Engineer: The target is a rhodanese domain-containing protein from Actinomycetota: MALGINNSPSIEPEQLEKLIQDGFKLIDVREQDEWNAGHHKSAEHIPMGMITDNMNKFKDSEKYIFVCRSGARSGRVTNFIASQDIESYNLSGGMKELQNFTEKIFNSEGNPGQII

The starting antibody Fv, numbered sequentially along each chain, is: VH: QVQLQESGPGLVKPSETLSLTCTVSGGFSEDEYYVFGWIRQPPGKGLEWIGSIDQYGIALYNPSLKSRVTISVDTSKNQFSLKMNSMTAADTAVYYCAREVGTEVKSSLGFSRYIIAYWGQGTLVTVSS VL: QSALTQPPSVSGAPGQRVAISCTGSSAIIGARNKVHWYQQLPRTAPKLLIYGNDKRPSGVPDRFSGSQSGTSASLVITGLQPEDEADYFCQSTDSSTRAKVFGTGTKVTVL

Structure prediction before any mutation:
Amino acid sequence: MALGINNSPSIEPEQLEKLIQDGFKLIDVREQDEWNAGHHKSAEHIPMGMITDNMNKFKDSEKYIFVCRSGARSGRVTNFIASQDIESYNLSGGMKELQNFTEKIFNSEGNPGQII
Amino acid sequence: QVQLQESGPGLVKPSETLSLTCTVSGGFSEDEYYVFGWIRQPPGKGLEWIGSIDQYGIALYNPSLKSRVTISVDTSKNQFSLKMNSMTAADTAVYYCAREVGTEVKSSLGFSRYIIAYWGQGTLVTVSS
Amino acid sequence: QSALTQPPSVSGAPGQRVAISCTGSSAIIGARNKVHWYQQLPRTAPKLLIYGNDKRPSGVPDRFSGSQSGTSASLVITGLQPEDEADYFCQSTDSSTRAKVFGTGTKVTVL
């Protein structure tokens, strides 16, 4: 029996589109200005500081991918949400890496966005 | 492997604030993720979860207690703590600190389920004038 | 009042089988929730006995077994022994609030 496993599960940017097609929910935990400048069109925005106030939005029947700029903030969020028995994964390399693997980055006006 | 020890006053006056500390022997490894909790048990009664906190300070609380509870962590001291405001006689209980751990990998992507696995000895807190 | 209900007490003679039920709403015991069981010997802290519905940590005798079906979970003790006299608590997580919820507790008495 394996007790004491504490890890930060993650996925690579190349996997994202397939996982979204399989029903995984992408959550962007960056601040509002980062989101407004450019974000993945399939993402929902919940800034890191708002995660615990929004716990009721996370369903244990769904699977989540958290993303931030570089992966650090979203790694902490992923560990926390996974510790609450909600299947979740960190996007390795964050939006910085993801922008190299997708054309679906838009600003809040619907135009091509920038990762800041 | 990890041992937990509660410390703090055994007696608190009504309306005052309880302050308890849990010391985590063995410390914190930078390569591990840690989750801790506080649970209480009134004499002769059942267990009530108060809240949980990770080493980064992200906390979640029992909704019935949330308005008067704060849990904090200080990794440099290998400690986490509980403050509970506005104590009443109904808050008389044994207070336990605990550690939650991941169990088995649930998927090829590395997801694990967490459980409350290790408990301190408990400390009795009596609320009396 | 706890959302996980257990009988207040059960009893049996040494060698007998006892079962402890744990019942809650589908938000607390359902297809995705896992039930854990804790044994609390007199004047001691609770100890993890069963996790993930039916798994035993190292050192827990195989006369303890757990199961879950529908909105109910069960802890079964076979070959009851005097040292099994303790309080037993089930525990799950409320999927709507993410709060950890303990059952009302069951005192096992060995006759």

Analyst: All structures and binding changes here are computed predictions, not measurements.

Engineer: Is the effect of H:V35L/L:P57L on affinity positive, negative, or null?

Analyst: Positive, by a large predicted margin, so this becomes the baseline. On the heavy chain, H:Val35 only grazes target Ser83, while the longer leucine also brushes Phe80 and Gln84. On the light chain, L:Leu57 meets target Met1, where proline has no consistent partner. Elsewhere, H:Lys66 gains a salt bridge to target Asp53, and H:Tyr33 loses a hydrogen bond to the target's Phe80 backbone. Added hydrophobic contact may help, but neither replacement can be credited alone.

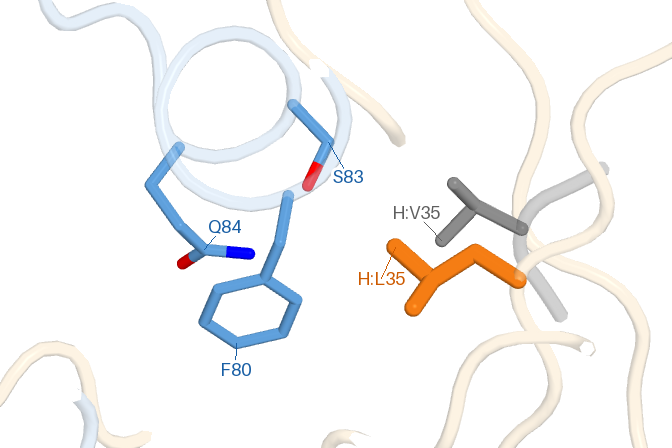
H:V35L beside target Phe80, Ser83 and Gln84, with the old side chain gray, the new one orange and target residues blue. The close-ups each come from a single predicted structure, whose polar contacts are dashed; only those that persist from model to model count as bonds in the text.

Engineer: What is the impact of H:S112W/H:Y114S on binding strength?

Analyst: Predicted binding strength decreases. H:Ser112 lightly contacts target Ala82 and Asp85; tryptophan instead lies against Ile5, Asn6, Asn79 and Ser83 and hydrogen-bonds to the Asn7 backbone. H:Ser114 keeps tyrosine's contact with target Ser83 but loses its hydrogen bond to Asn6. Either the added bulk or the missing ring could be responsible.

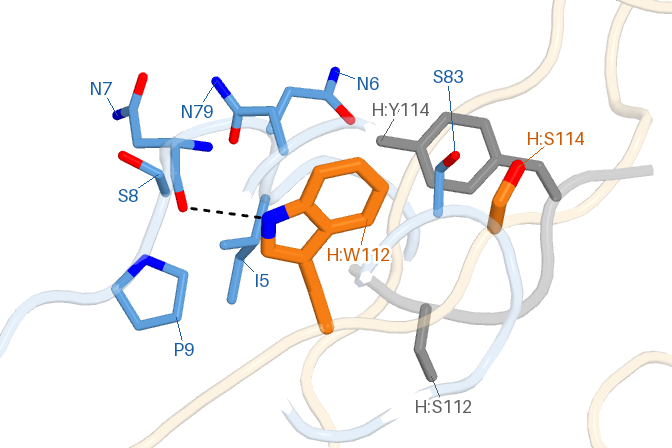
H:S112W/H:Y114S with target Ile5, Asn6, Asn7, Asn79 and Ser83.

Engineer: I'm worried H:Y33E might wreck binding. Should I be?

Analyst: Yes, binding is predicted to worsen sharply. H:Tyr33, in CDR-H1, rests against target Asn6, Asn79 and Ser83. With glutamate, the antibody cannot be placed reliably. A broad ring probably suits these neutral polar residues better than a charge that is costly to bury.

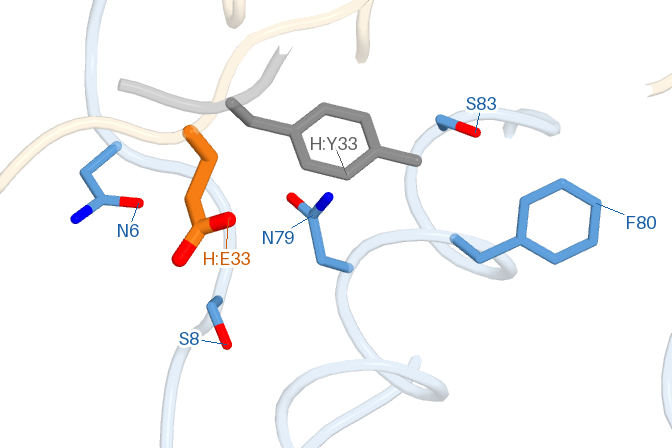
H:Y33E with target Asn6, Asn79, Phe80 and Ser83.

Engineer: Is L:S96R positive, negative, or null for affinity?

Analyst: Essentially null in the prediction, so the baseline stays. Serine and arginine at this CDR-L3 position both just skim target Asn56. H:Leu60 and H:Phe111 gain contacts elsewhere, but the new charge appears to find no partner.

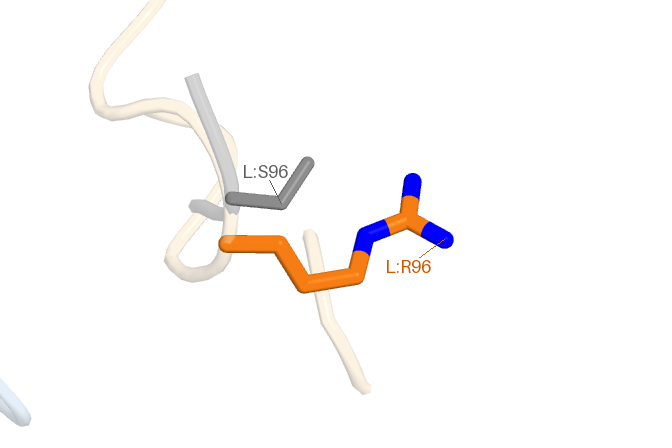
L:S96R, with no target residue near enough to draw.

Engineer: Identify the impact of H:Y33E/H:F111Y on binding strength.

Analyst: Modelled binding strength decreases greatly. In the baseline, H:Tyr33 meets target Asn6, Asn79 and Ser83, and H:Phe111 meets Gly4. This design has no dependable binding arrangement. The glutamate does the same alone, so we learn little about the extra hydroxyl on H:Tyr111.

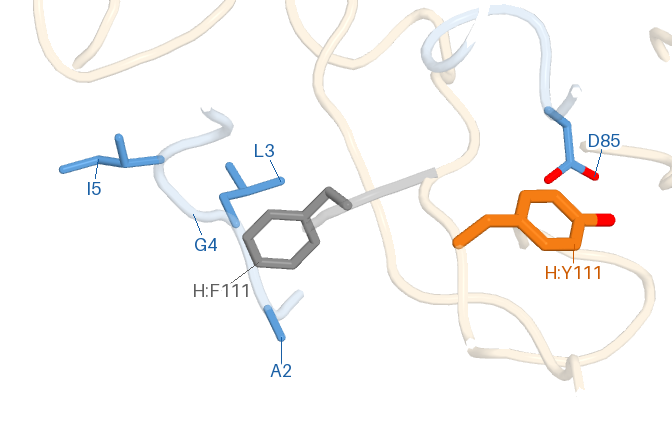
H:F111Y laid onto the baseline pose, with target Ala2, Leu3, Gly4, Ile5 and Asp85.

Engineer: Should I worry about H:S112W on its own?

Analyst: Yes, predicted binding is much weaker. This CDR-H3 residue trades its light touch on target Ala82 and Asp85 for contact with Ile5 and Pro9. Meanwhile, H:Ile58 leaves target Met48, and the H:Lys66 salt bridge to Asp53 disappears. Accommodating the large indole may disturb the wider interface.

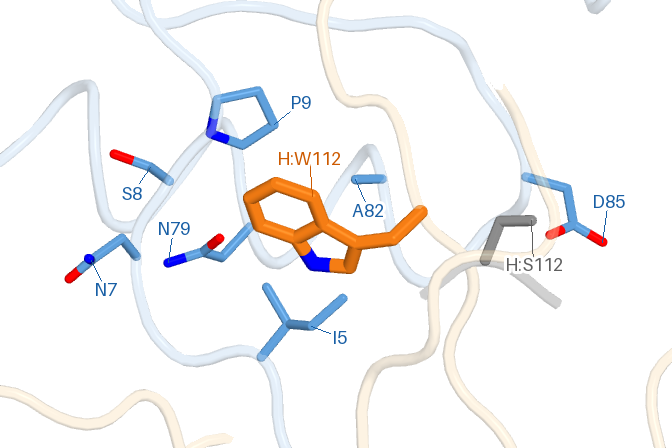
H:S112W with target Ile5, Pro9, Ala82 and Asp85.

Engineer: Is the effect of H:D54K positive, negative, or null?

Analyst: Strongly negative for predicted affinity. H:Asp54, in CDR-H2, sits at the edge of target Arg76 and Phe80, and with lysine the antibody's placement becomes uncertain. A longer, positive side chain near that arginine plausibly causes repulsion or crowding.

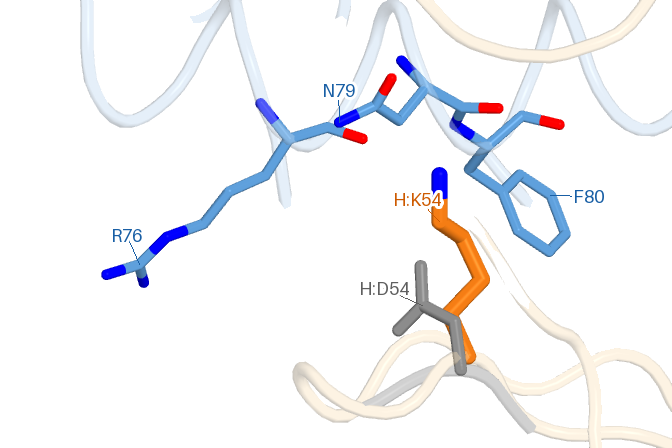
H:D54K laid onto the baseline pose, with target Arg76, Asn79 and Phe80.

Engineer: What does H:E32I do to binding strength?

Analyst: Computed binding strength is about the same. H:Glu32 grazes target Ile5 and Asn6, while isoleucine grazes Gly4. Neither engages closely, which may explain why both charged and hydrophobic side chains fit. Contacts elsewhere are both gained and lost, and the baseline keeps glutamate.

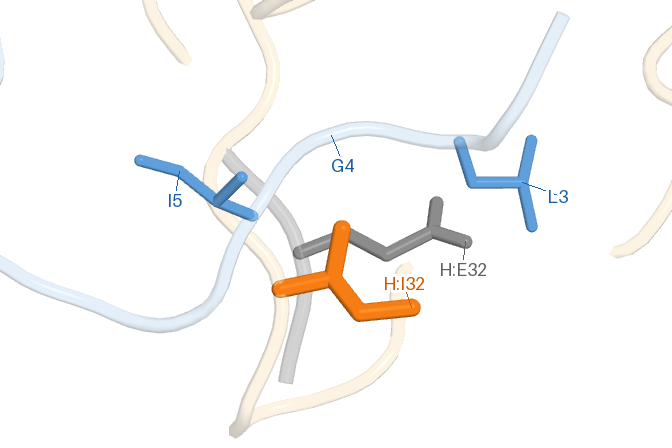
H:E32I with target Leu3, Gly4 and Ile5.

Engineer: I'm worried H:S112K might hurt binding. Should I be?

Analyst: Yes, binding is predicted to worsen. Lysine retains serine's faint contact with target Ala82 but loses Asp85, despite their opposite charges. The antibody shifts, H:Val101 loses target Leu3, and H:Tyr114 loses its hydrogen bond to Asn6. Together with the tryptophan result, this suggests the position prefers a small residue.

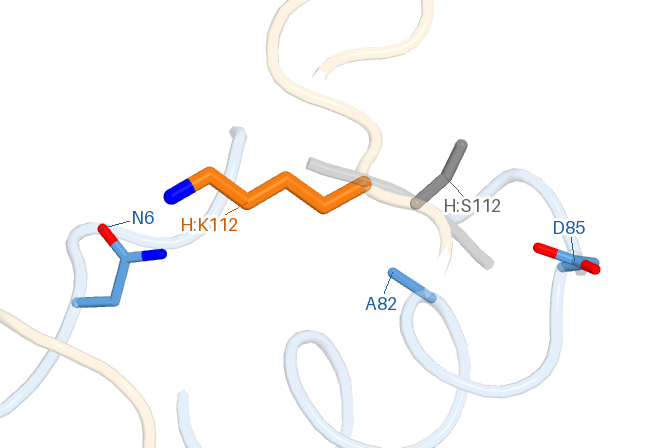
H:S112K with target Asn6, Ala82 and Asp85.

Engineer: Is H:D31L/H:Y56F positive, negative, or null for affinity?

Analyst: Negative, as modelled. H:Asp31 brushes target Ile5 and Asn6, whereas leucine hydrogen-bonds to Asn6 through its backbone. H:Phe56 keeps tyrosine's contact with target Arg76 and adds Ile5. However, H:Ile58 loses target Met48, and H:Tyr114 loses its Asn6 bond. Both replacements remove polar groups, but the contacts don't show which is costly.

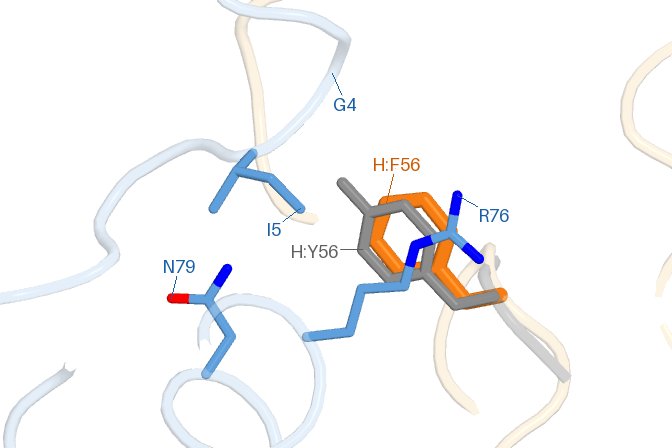
H:Y56F with target Gly4, Ile5, Arg76 and Asn79.

Engineer: Identify the impact of H:L60G.

Analyst: Predicted binding strength decreases. H:Leu60 lies loosely against target Thr52, Met55, Phe80 and Gln84, while glycine makes no lasting contact. Nearby, H:Ile58 loses target Met48 and H:Lys66 loses its salt bridge. Leucine may cover this partly hydrophobic patch, and glycine's flexibility could also loosen CDR-H2.

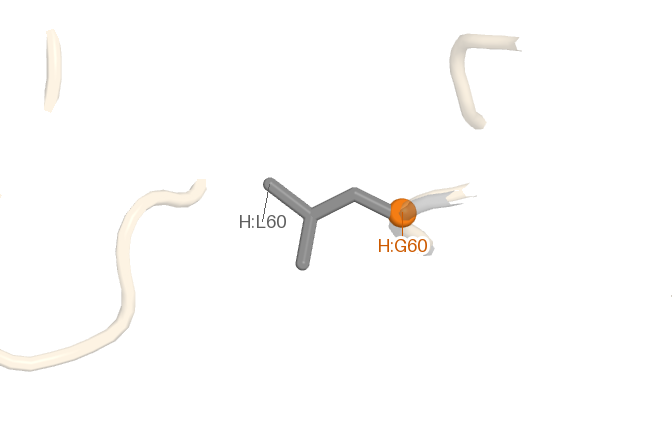
H:L60G, with the old binder laid onto the new pose and no target residue near enough to draw.

Engineer: Could H:F111Q wreck binding?

Analyst: No, it seems to leave predicted binding alone, and the baseline stays. H:Phe111 contacts target Gly4; glutamine instead meets Pro9 and Glu87 and hydrogen-bonds to the Ser88 backbone. This part of CDR-H3 apparently can exchange an aromatic contact for a polar one.

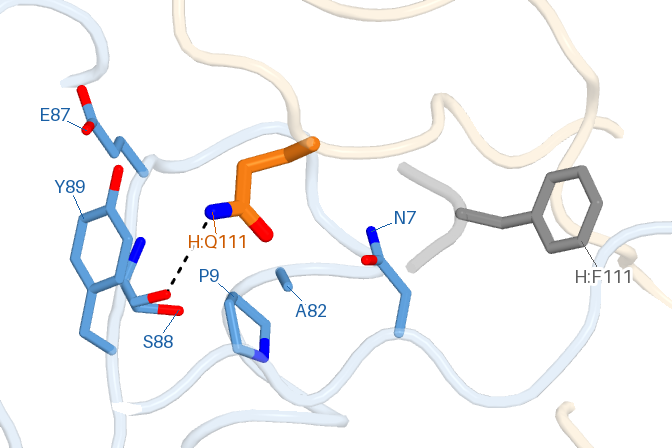
H:F111Q, with the old binder laid onto the new pose, beside target Pro9, Glu87 and Ser88.

Engineer: Is the effect of H:Y114F on affinity positive, negative, or null?

Analyst: Positive in the prediction, and this becomes the baseline. Removing the hydroxyl gives up the hydrogen bond to target Asn6, while the ring stays against Ser83. H:Leu60 gains contact with target Met55, and the H:Leu109 backbone bonds to Tyr89. A hydroxyl must shed water to bond at an interface, and this one may not repay that cost.

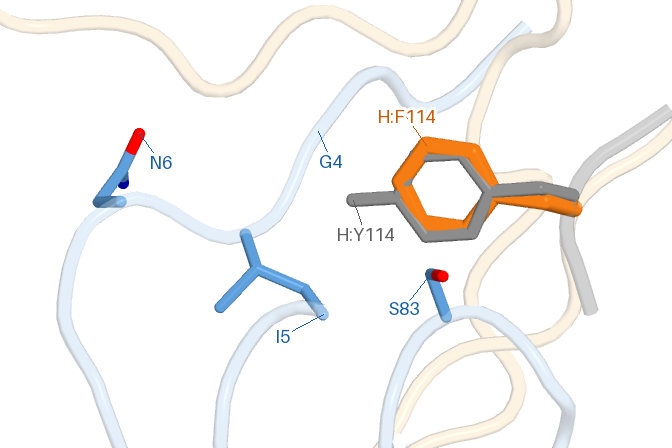
H:Y114F with target Gly4, Ile5, Asn6 and Ser83.

Engineer: What is the impact of H:I58F on binding strength?

Analyst: Predicted binding strength increases, so this replacement joins the baseline. H:Ile58 already contacts target Met48, Arg76 and Phe80. Phenylalanine keeps these and reaches Thr52 and Val77, while H:Leu60 settles against target Phe80 and Gln84. The ring seems to fill this largely hydrophobic helical surface better, outweighing the loss of the H:Lys66 salt bridge and backbone hydrogen bonds from H:Ala59 and H:Leu109.

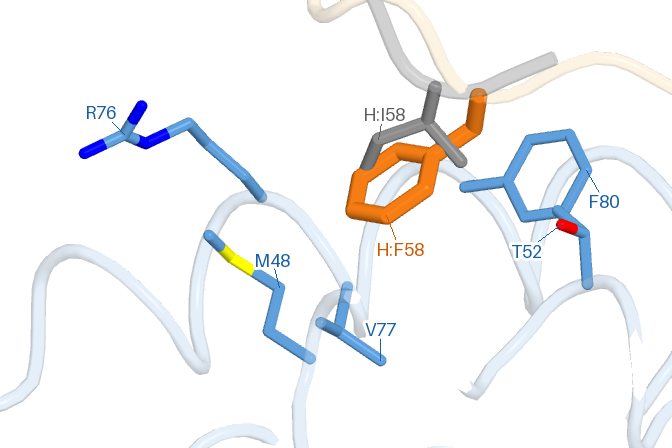
H:I58F with target Met48, Thr52, Arg76, Val77 and Phe80.

Engineer: Should I be worried about H:S108T?

Analyst: No, computed binding hardly moves, and serine stays. H:Ser108 skims target Pro9 and Tyr89, while threonine hydrogen-bonds to Tyr89. That bond may merely replace one with water.

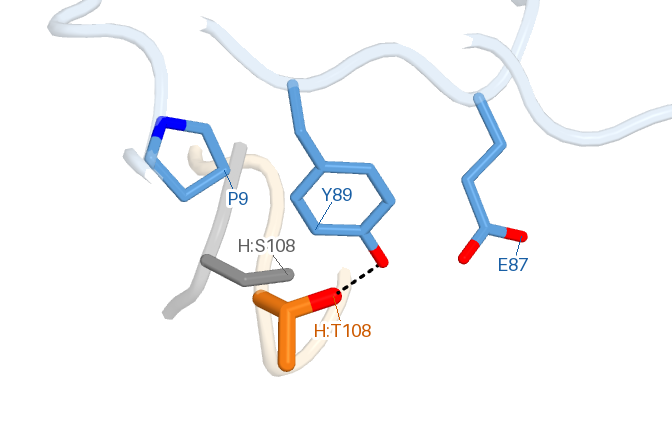
H:S108T with target Pro9, Glu87 and Tyr89.

Engineer: Is H:L60F/H:S112I positive, negative, or null?

Analyst: Negative, with a large predicted loss of affinity. H:Phe60 keeps leucine's contacts with target Phe80 and Gln84 but swaps Thr52 for Ser83. H:Ile112 meets target Ile5, Asn7 and Ser8, away from serine's Ala82 and Asp85. The antibody shifts, and H:Phe58 loses target Thr52 and Arg76. This fits the other enlargements of H:Ser112, though H:Phe60 could also contribute.

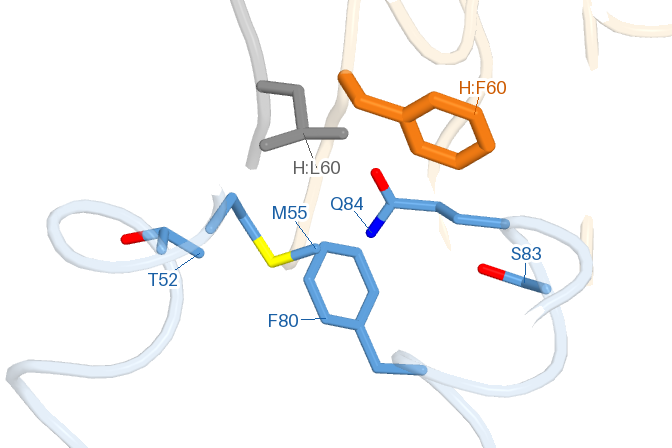
H:L60F with target Thr52, Met55, Phe80, Ser83 and Gln84.

Engineer: Which design is best overall?

Analyst: H:V35L/H:I58F/H:Y114F/L:P57L, which is predicted to bind far better than the start and has a confidently modelled interface: VH: QVQLQESGPGLVKPSETLSLTCTVSGGFSEDEYYLFGWIRQPPGKGLEWIGSIDQYGFALYNPSLKSRVTISVDTSKNQFSLKMNSMTAADTAVYYCAREVGTEVKSSLGFSRFIIAYWGQGTLVTVSS VL: QSALTQPPSVSGAPGQRVAISCTGSSAIIGARNKVHWYQQLPRTAPKLLIYGNDKRLSGVPDRFSGSQSGTSASLVITGLQPEDEADYFCQSTDSSTRAKVFGTGTKVTVL

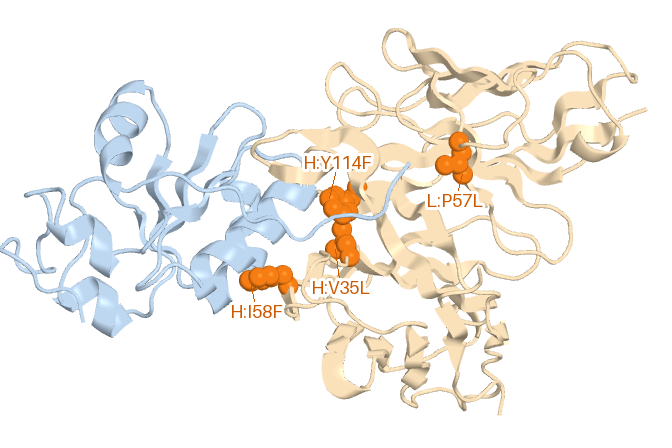
The whole complex, target pale blue and binder pale orange, with H:V35L/H:I58F/H:Y114F/L:P57L as orange spheres.

Engineer: What does this target want from a binder?

Analyst: The predictions favor aromatic and hydrophobic side chains against its helices. H:Phe58 covers target Met48, Thr52, Arg76, Val77 and Phe80, with H:Leu60 alongside. H:Tyr33 and H:Phe114 both meet target Ser83, the latter doing better without a hydroxyl, and H:Tyr56 rests on Arg76. H:Leu35 and L:Leu57 are supported only as a pair.

The target's loops take both charged and hydrophobic partners. H:Lys106 and H:Arg113 form salt bridges with target Asp85, as L:Arg32 and L:Arg98 do with Asp60, though no replacement probes these. H:Phe111 lies along target Ala2 to Ile5, but the position also tolerates glutamine.

The predictions argue against glutamate in place of H:Tyr33, lysine in place of H:Asp54, stripping H:Leu60 to glycine, or enlarging H:Ser112. They favor a closer fit around target Phe80 over simply adding hydrogen bonds.